Interviewer: The target is barstar, the barnase inhibitor, from Flavobacterium croceum. Its sequence is: MNKDTIKQALLLNGAKCNTKQELFSYFASKLDFPDYFGNNWDAFEEIINDISYKNVVIFYNLEQCLPNDTENKTILFDILNQYNQDNKIVFYYLNSAF

The starting binder is an antibody Fv: VH: QVQLQQSGAELVKPGASVKLSCKASGYIFTFYHIYWVKQRPGQGLEWIGEIFAWNGFANFNEKFKSKATLTVDKSSSTAYMQLSSLTSEDSAVYYCTRMLSEDYWGQGTLVTVSA VL: DIQMTQSPASLSVSVGETVTITCRASENIDNKLAWYQQKQGKSPQLLVYAASNLADGVPSRFSGSGSGTQYSLKINSLQSEDFGSYYCQHQSLFSVTFGGGTKLEIK

This is the structural model for those sequences.
């Protein structure tokens, strides 16, 4: 990935996602979720699978995302990884502080 | 309790390949990147690359892109690095590490390339 | 890529002295700098992250400071267990860079 791609990328900071509620609010704001978003995983998955985004999304500081919340972190990664396979939004995952 | 246990020392001939392992325990392997670092005798630390254990996506120092291959086996919580076309310049200790806020390092694997 | 220039390359000092090691980045790295200690024959260990935060279990005689392109590691009242090599490190999104290292030896 080059500097031009990074410059145009949408950056998602995992440190803003300490809880499930914070994660839902943060993604809803950064990815412009519709007003009917119900703040649950089924709604999150439906919206993630339906939206398109023309730039890459870099999701970083993963260690700080949902700390000590294995169940929700597993659900999150399952949803985002499934979506990458469909090529509607391209997610890159980094532990690096940005 | 977190441990990164690396495979034993390797003595190999020029032109060969070697595959080093790094077995993780005491944490959820798939949530973290594994970084690989090279240190030649009496020299400093040099980053080789990193791999995210969830999906196997790797990123490399450009210097090592054609030298190193990174993989993971999620079922055994083990990361691997293969070094190809070995030369004397590849003789070094190689570390695996999680790096950063919960900084854990393997004990290192010595690779000696000798004719 | 960001270059990290570490100085001095080696330093000969006595127990009880105060030591300062410096690291210069080729561009602003916004305090995204770590310091590592490596004792002879051992793996590196994190001392400082985010320029000035001590890692857990690190003695208070160690301190990190700096901003922008200039960073320092200070060791007050050097102890015998502090001899070894020290490295600064910066991580960007897709690149990790170590300084060249400083070997701290007993005078």
């Amino acid at each position: 990935m080059n500097k031009d791609t990074i410059k145009q990328a949408l950056l998602l900071n995992g440190a803003k996602c300490n809880t499930k509620q914070e994660l839902f609010s943060y993604f809803a704001s950064k990815l412009d979720f519709p007003d009917y978003f119900g703040n649950n995983w089924d709604a999150f998955e439906e919206i993630i699978n339906d939206i398109s985004y023309k730039n890459v999304v870099i999701f970083y500081n993963l260690e700080q995302c949902l700390p000590n919340d294995t169940e929700n972190k597993t659900i999150l990664f399952d949803i985002l990884n499934q979506y990458n396979q469909d090529n509607k939004i391209v997610f890159y995952y980094l532990n690096s502080a940005f | 309790q977190v441990q990164l246990q690396q495979s034993g020392a390797e003595l190999v001939k020029p032109g060969a390949s070697v595959k080093l392992s790094c077995k993780a325990s005491g944490y959820i392997f798939t949530f973290y990147h594994i970084y690989w670092v090279k240190q030649r005798p009496g020299q400093g630390l040099e980053w080789i690359g990193e791999i995210f254990a969830w999906n196997g996506f790797a990123n490399f120092n450009e210097k090592f892109k054609s030298k190193a291959t990174l993989t993971v086996d999620k079922s055994s919580s083990t990361a691997y690095m293969q070094l190809s076309s070995l030369t004397s310049e590849d003789s070094a200790v190689y570390y695996c590490t999680r790096m950063l806020s919960e900084d854990y390092w393997g004990q290192g694997t010595l690779v000696t390339v000798s004719a | 890529d960001i270059q990290m220039t570490q100085s001095p390359a080696s330093l000969s000092v006595s127990v009880g002295e105060t030591v300062t090691i410096t690291c210069r980045a080729s561009e602003n790295i916004d305090n995204k700098l770590a310091w590592y200690q490596q004792k002879q024959g051992k793996s590196p260990q994190l001392l400082v992250y985010a320029a000035s935060n001590l890692a857990d279990g690190v003695p208070s005689r160690f301190s990190g400071s700096g901003s922008g392109t200039q960073y320092s590691l200070k060791i007050n009242s050097l102890q015998s267990e502090d001899f070894g090599s020290y490295y600064c490190q910066h991580q960007s999104l897709f690149s990790v860079t170590f300084g060249g290292g400083t070997k701290l030896e007993i005078k």

Where does it sit?

Designer: On a surface of helices, strands and both chain ends. Every structure and binding effect here is a computed prediction, not a measurement. H: and L: mark the antibody's heavy and light chains, target residues have no prefix, and numbering is sequential along each chain.

Interviewer: The first mutant changes H:His33 to Asn, H:Asn59 to Phe and L:Leu93 to Phe. What happens?

Designer: The modelled interaction gets much stronger, and all three substitutions are carried forward. In CDR-L3, L:Phe93 keeps leucine's contacts with Ile58, Leu94 and Phe98 and also reaches Ile6, Leu11 and Tyr60, apparently filling a hydrophobic patch more fully. H:Phe59 lies against Met1 and Tyr92, where asparagine had no lasting contact. H:Asn33 trades histidine's packing and hydrogen bonds around Tyr93 to Asn95 for backbone-mediated bonds with Asn95. Their separate contributions are unknown.

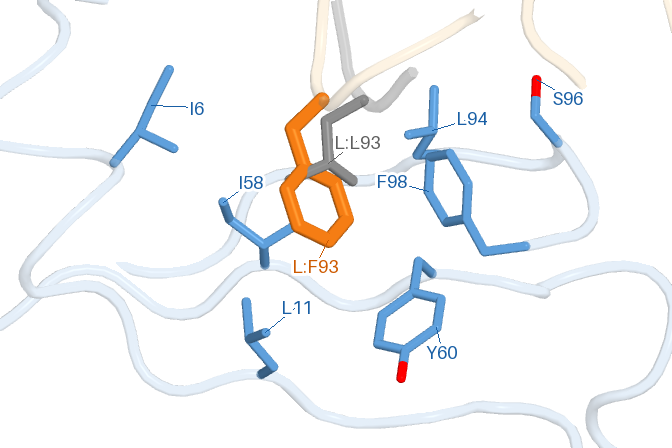
L:Leu93 to Phe among Ile6, Leu11, Ile58, Tyr60, Leu94 and Phe98, with the old side chain gray, the new one orange and target residues blue. These views use one predicted model apiece and draw its polar contacts as dashes; the text follows the consensus of the predictions, so the two can differ.

Interviewer: What about H:Phe31 to Tyr with H:Asn33 to Pro?

Designer: Computed binding goes down sharply. In the best design so far, H:Phe31 of CDR-H1 rests on the helical residues Thr70, Lys73, Thr74 and Phe77, and both positions hydrogen-bond to Asn95. The mutant cannot be placed reliably, so its contacts are unknown. Proline lacks a backbone NH and tyrosine adds a hydroxyl; either could disturb this loop's fit.

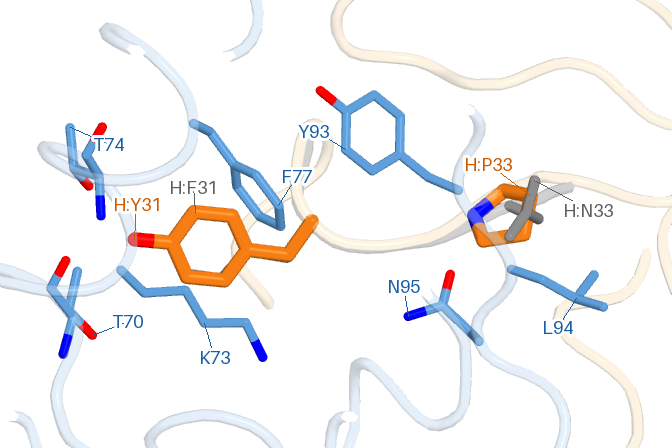
H:Phe31 to Tyr and H:Asn33 to Pro, overlaid on the earlier pose near Thr70, Phe77 and Asn95.

Interviewer: And H:Phe31 to Tyr paired with L:Phe94 to Ile?

Designer: This is predicted to bind far more weakly, again without a trustworthy pose. L:Phe94 normally covers Met1, Ile58, Tyr92 and Leu94, so two separate packing sites change at once. H:Tyr31 is a suspect, being shared with the previous mutant, but neither isolates it.

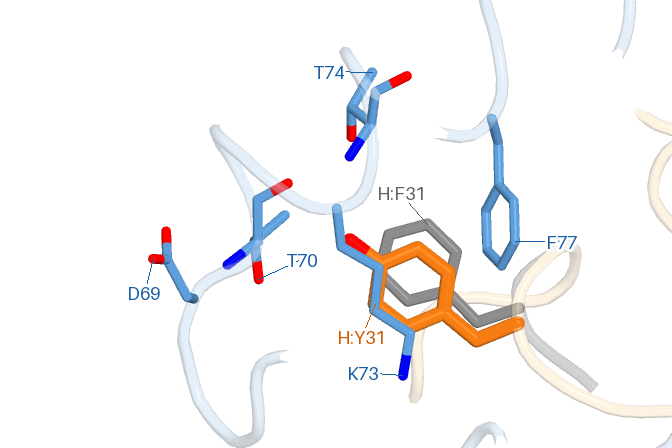
H:Phe31 to Tyr, superimposed on the earlier pose beside Thr70, Lys73, Thr74 and Phe77.

Interviewer: How does H:Phe31 to Lys with H:Ser101 to Arg fare?

Designer: The predicted effect is strongly negative, and no dependable arrangement emerges. Lysine replaces a packed ring with a positive charge near Lys73, which may repel it. Arginine adds bulk in CDR-H3, where serine only grazes Glu63. Either could be responsible.

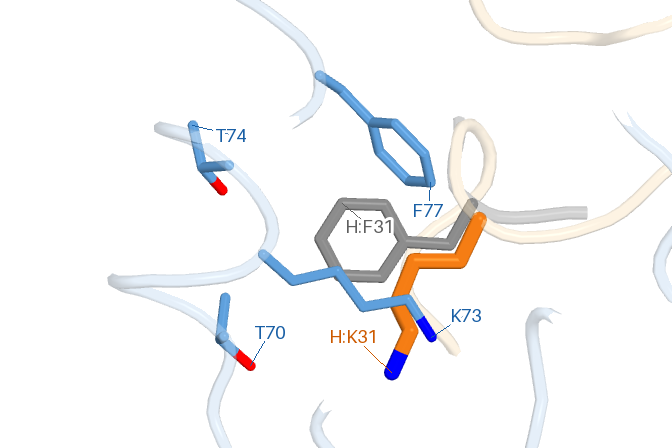
H:Phe31 to Lys, laid onto the earlier pose near Lys73 and Phe77.

Interviewer: Next is H:Phe59 to Pro with L:Phe93 to His.

Designer: That pair is computed to be highly unfavorable, and its placement is uncertain. Proline removes the ring that meets Met1 and Tyr92, while histidine offers a more polar ring to the patch around Leu11 and Ile58. Lost hydrophobic packing is a plausible cause.

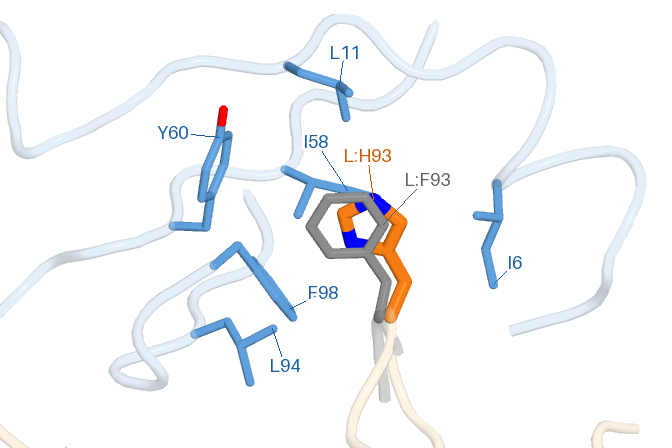
L:Phe93 to His, overlaid on the earlier pose among Ile6, Leu11, Ile58 and Phe98.

Interviewer: What do H:Trp54 to Tyr and L:Gln91 to Gly do?

Designer: The modelled interaction gets weaker. In CDR-H2, H:Tyr54 keeps tryptophan's contacts with Phe77, Asp78 and Asn81, loses Thr74 and adds hydrogen bonds to Asp78. L:Gly91 gives up glutamine's bond to Ser96 and most of its contact with Phe98, and CDR-H1's bonds to Asn95 disappear. The new contacts apparently fail to offset the losses.

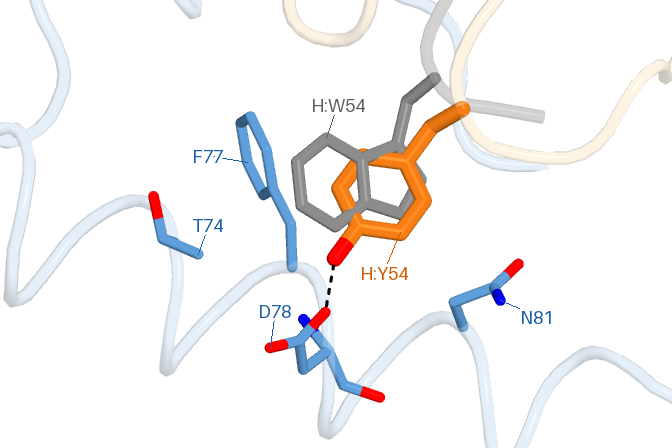
H:Trp54 to Tyr beside Thr74, Phe77, Asp78 and Asn81.

Interviewer: And L:Ser92 to Ala with L:Phe94 to Trp?

Designer: Computed binding goes down. Tryptophan retains all of phenylalanine's partners and adds Ile6, while alanine loses serine's faint touch on Phe98. Elsewhere, H:Asn33 loses its bonds to Asn95. The larger ring may shift the fit, but the local contacts do not explain the decline.

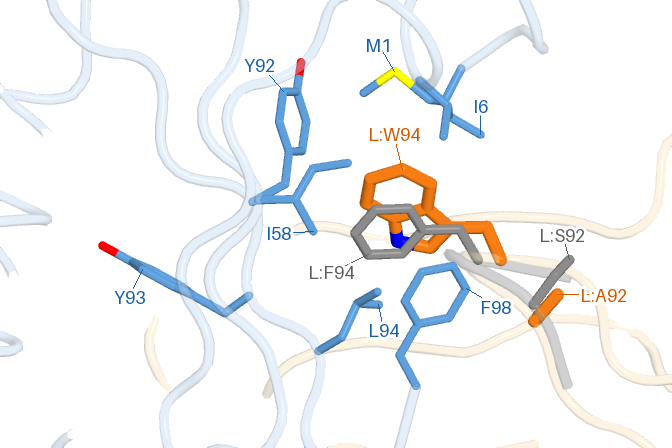
L:Phe94 to Trp and L:Ser92 to Ala near Met1, Ile6, Ile58, Tyr92 and Phe98.

Interviewer: What does L:Phe94 to Ile do alone?

Designer: It is predicted to bind more weakly. Isoleucine meets only Ile6, abandoning Met1, Ile58, Tyr92 and Leu94, which suggests that a flat ring spans this surface better than a branched side chain. The drop is smaller than when H:Tyr31 accompanies it, so that tyrosine probably does harm too.

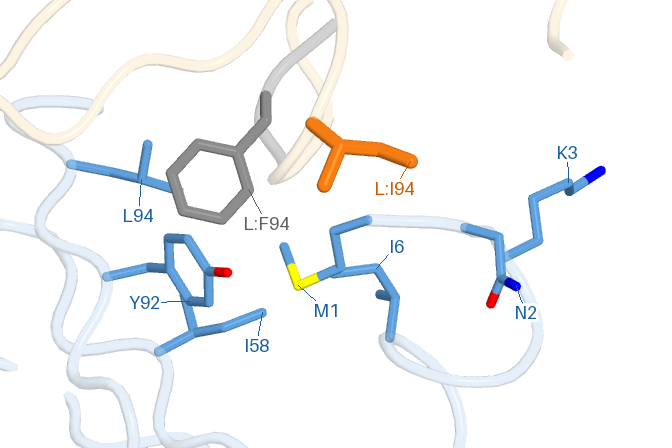
L:Phe94 to Ile with Met1, Ile6, Ile58, Tyr92 and Leu94.

Interviewer: How about H:Phe52 to Leu?

Designer: The modelled interaction gets much weaker. This CDR-H2 phenylalanine bridges Leu62, Phe77 and Tyr93, spanning helical and strand surfaces. Leucine loses all three and touches Tyr92 instead, while H:Asn33's bonds to Asn95 also go. Hydrophobicity alone seems insufficient without the ring's reach and shape.

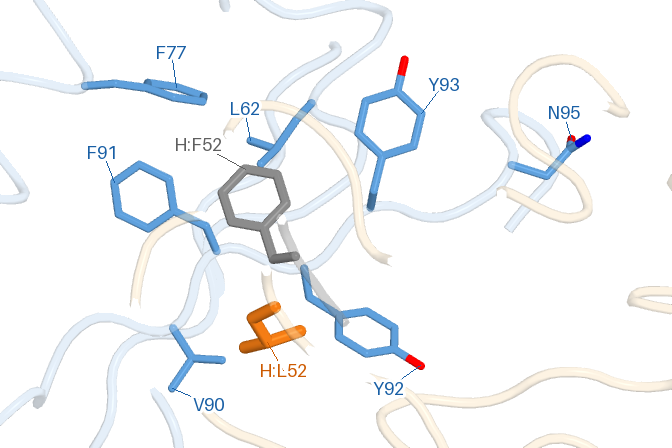
H:Phe52 to Leu near Leu62, Phe77, Tyr92 and Tyr93.

Interviewer: And H:Leu100 to Ser, in CDR-H3?

Designer: Computed binding is essentially unchanged, so leucine stays. It only brushes Glu63 and Ser96, and serine is similarly marginal at Glu63 and Asn95. CDR-H1's bonds to Asn95 vanish while the light chain gains packing against Leu94 and Phe98. Those changes may cancel, or the bonds may matter little.

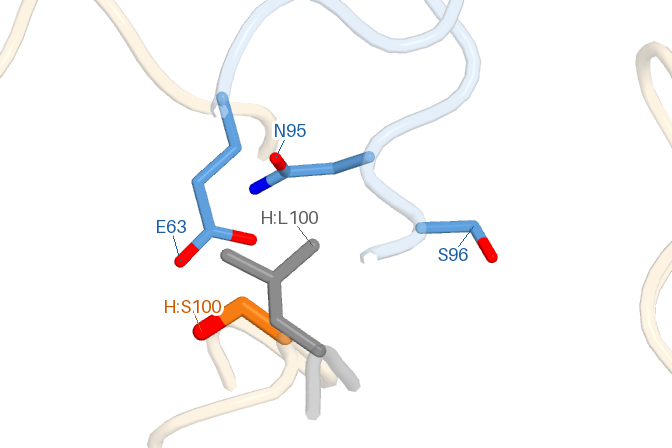
H:Leu100 to Ser beside Glu63, Asn95 and Ser96.

Interviewer: What happens with H:Phe52 to Tyr?

Designer: The predicted effect is negative. Tyrosine keeps Tyr93 but loses Leu62 and Phe77, perhaps because its hydroxyl is hard to accommodate in that nonpolar space. It costs less than leucine, consistent with the ring preserving part of the fit.

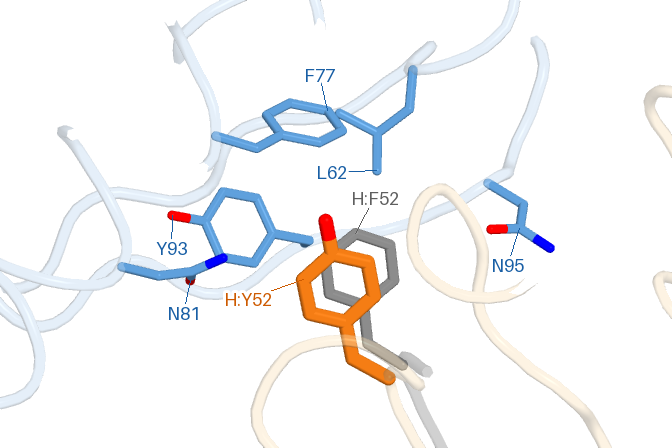
H:Phe52 to Tyr among Leu62, Phe77 and Tyr93.

Interviewer: And H:Leu100 to Gly?

Designer: This mutant is predicted to bind more tightly and becomes the best design so far. Glycine loses even leucine's slight contacts with Glu63 and Ser96, so contacts do not explain the gain. Since serine makes no difference, shrinking the side chain seems insufficient; glycine's backbone freedom may let the loop settle.

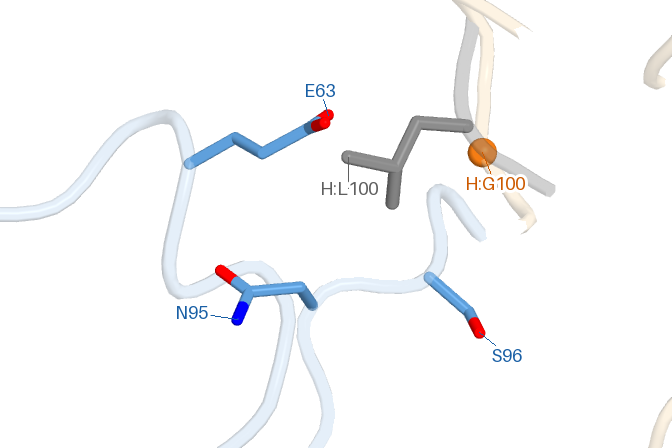
H:Leu100 to Gly near Glu63, Asn95 and Ser96.

Interviewer: What of H:Trp54 to Phe with L:Ser92 to Tyr?

Designer: Computed binding goes up, and both substitutions are kept. H:Phe54 holds Phe77, Asp78 and Asn81 but no longer reaches Thr74. L:Tyr92 leans on Ile6, whereas serine hardly met Phe98. Hydrogen bonds also rearrange: Asn95 gains bonds with H:Asn33 and H:Met99 while losing others to CDR-H1, and H:Tyr35 lets go of Ser96. The added packing may help, but neither substitution can take sole credit.

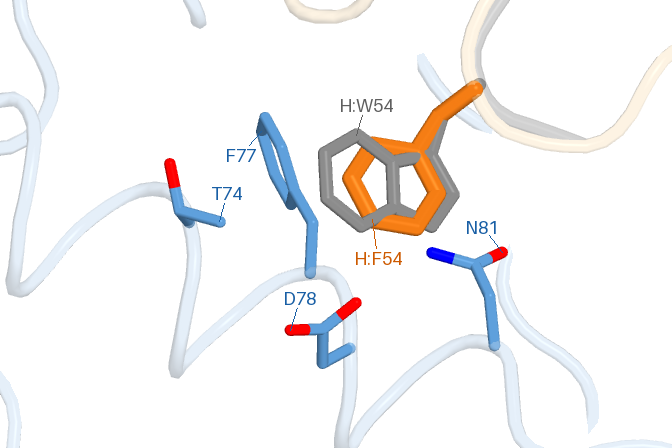
H:Trp54 to Phe beside Thr74, Phe77, Asp78 and Asn81.

Interviewer: Now H:Phe54 to Trp and H:Phe59 to Asn, both starting residues?

Designer: The combination is computed to be unfavorable. Tryptophan regains Thr74 as H:Phe31 loses it, and H:Asn59 gives up Met1 and Tyr92. That fits a useful role for the H:Phe59 ring, although the tryptophan could also contribute to the decline.

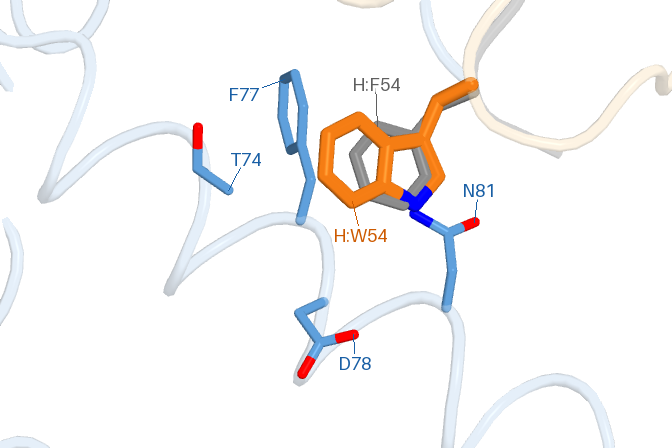
H:Phe54 to Trp with Thr74, Phe77, Asp78 and Asn81.

Interviewer: And H:Asn33 to Asp?

Designer: It is predicted to bind much more weakly. In the best design so far, asparagine hydrogen-bonds to Asn95 and the backbone of Tyr93; aspartate merely skims that stretch. Bonds from H:Asn55 to Asn81, H:Met99 to Asn95 and the H:Ser101 backbone to Glu63 also disappear. Aspartate is similar in size, but it is charged and its side chain cannot donate a hydrogen bond, which probably suits this spot poorly.

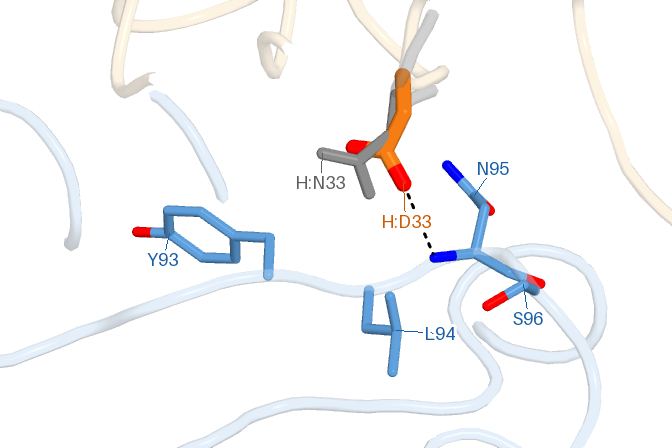
H:Asn33 to Asp near Tyr93, Leu94, Asn95 and Ser96.

Interviewer: Which design comes out best overall?

Designer: The one carrying H:Asn33, H:Phe54, H:Phe59, H:Gly100, L:Tyr92 and L:Phe93. It is predicted to bind far more tightly than the start, with a confidently modelled interface. Its sequence is: VH: QVQLQQSGAELVKPGASVKLSCKASGYIFTFYNIYWVKQRPGQGLEWIGEIFAFNGFAFFNEKFKSKATLTVDKSSSTAYMQLSSLTSEDSAVYYCTRMGSEDYWGQGTLVTVSA VL: DIQMTQSPASLSVSVGETVTITCRASENIDNKLAWYQQKQGKSPQLLVYAASNLADGVPSRFSGSGSGTQYSLKINSLQSEDFGSYYCQHQYFFSVTFGGGTKLEIK

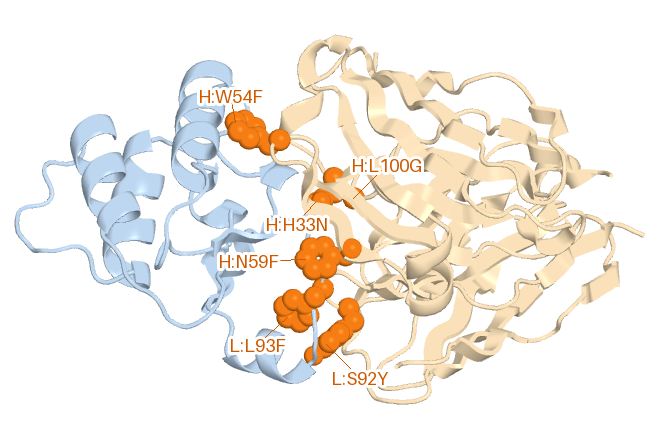
The final complex, with the target pale blue, the binder pale orange and side chains that differ from the start as orange spheres.

Interviewer: So what does this target want from a binder?

Designer: The predictions favor two aromatic clusters around a neutral polar center. H:Phe31, H:Phe52 and H:Phe54 surround Phe77 on the helical side. H:Phe59, L:Tyr92, L:Phe93 and L:Phe94 cover the hydrophobic surface that includes Met1, Ile6, Ile58, Tyr92 and Leu94. Between them, H:Asn33 supplies an amide for Tyr93 and Asn95, with glycine preferred nearby at H:100.

Single substitutions support H:Asn33, H:Phe52, H:Gly100 and L:Phe94; the other preferences rest on combined changes. The predictions argue against aspartate at H:33, leucine or tyrosine at H:52 and isoleucine at L:94, and, less certainly, against more polar residues at H:31 or L:93 and proline at H:33 or H:59.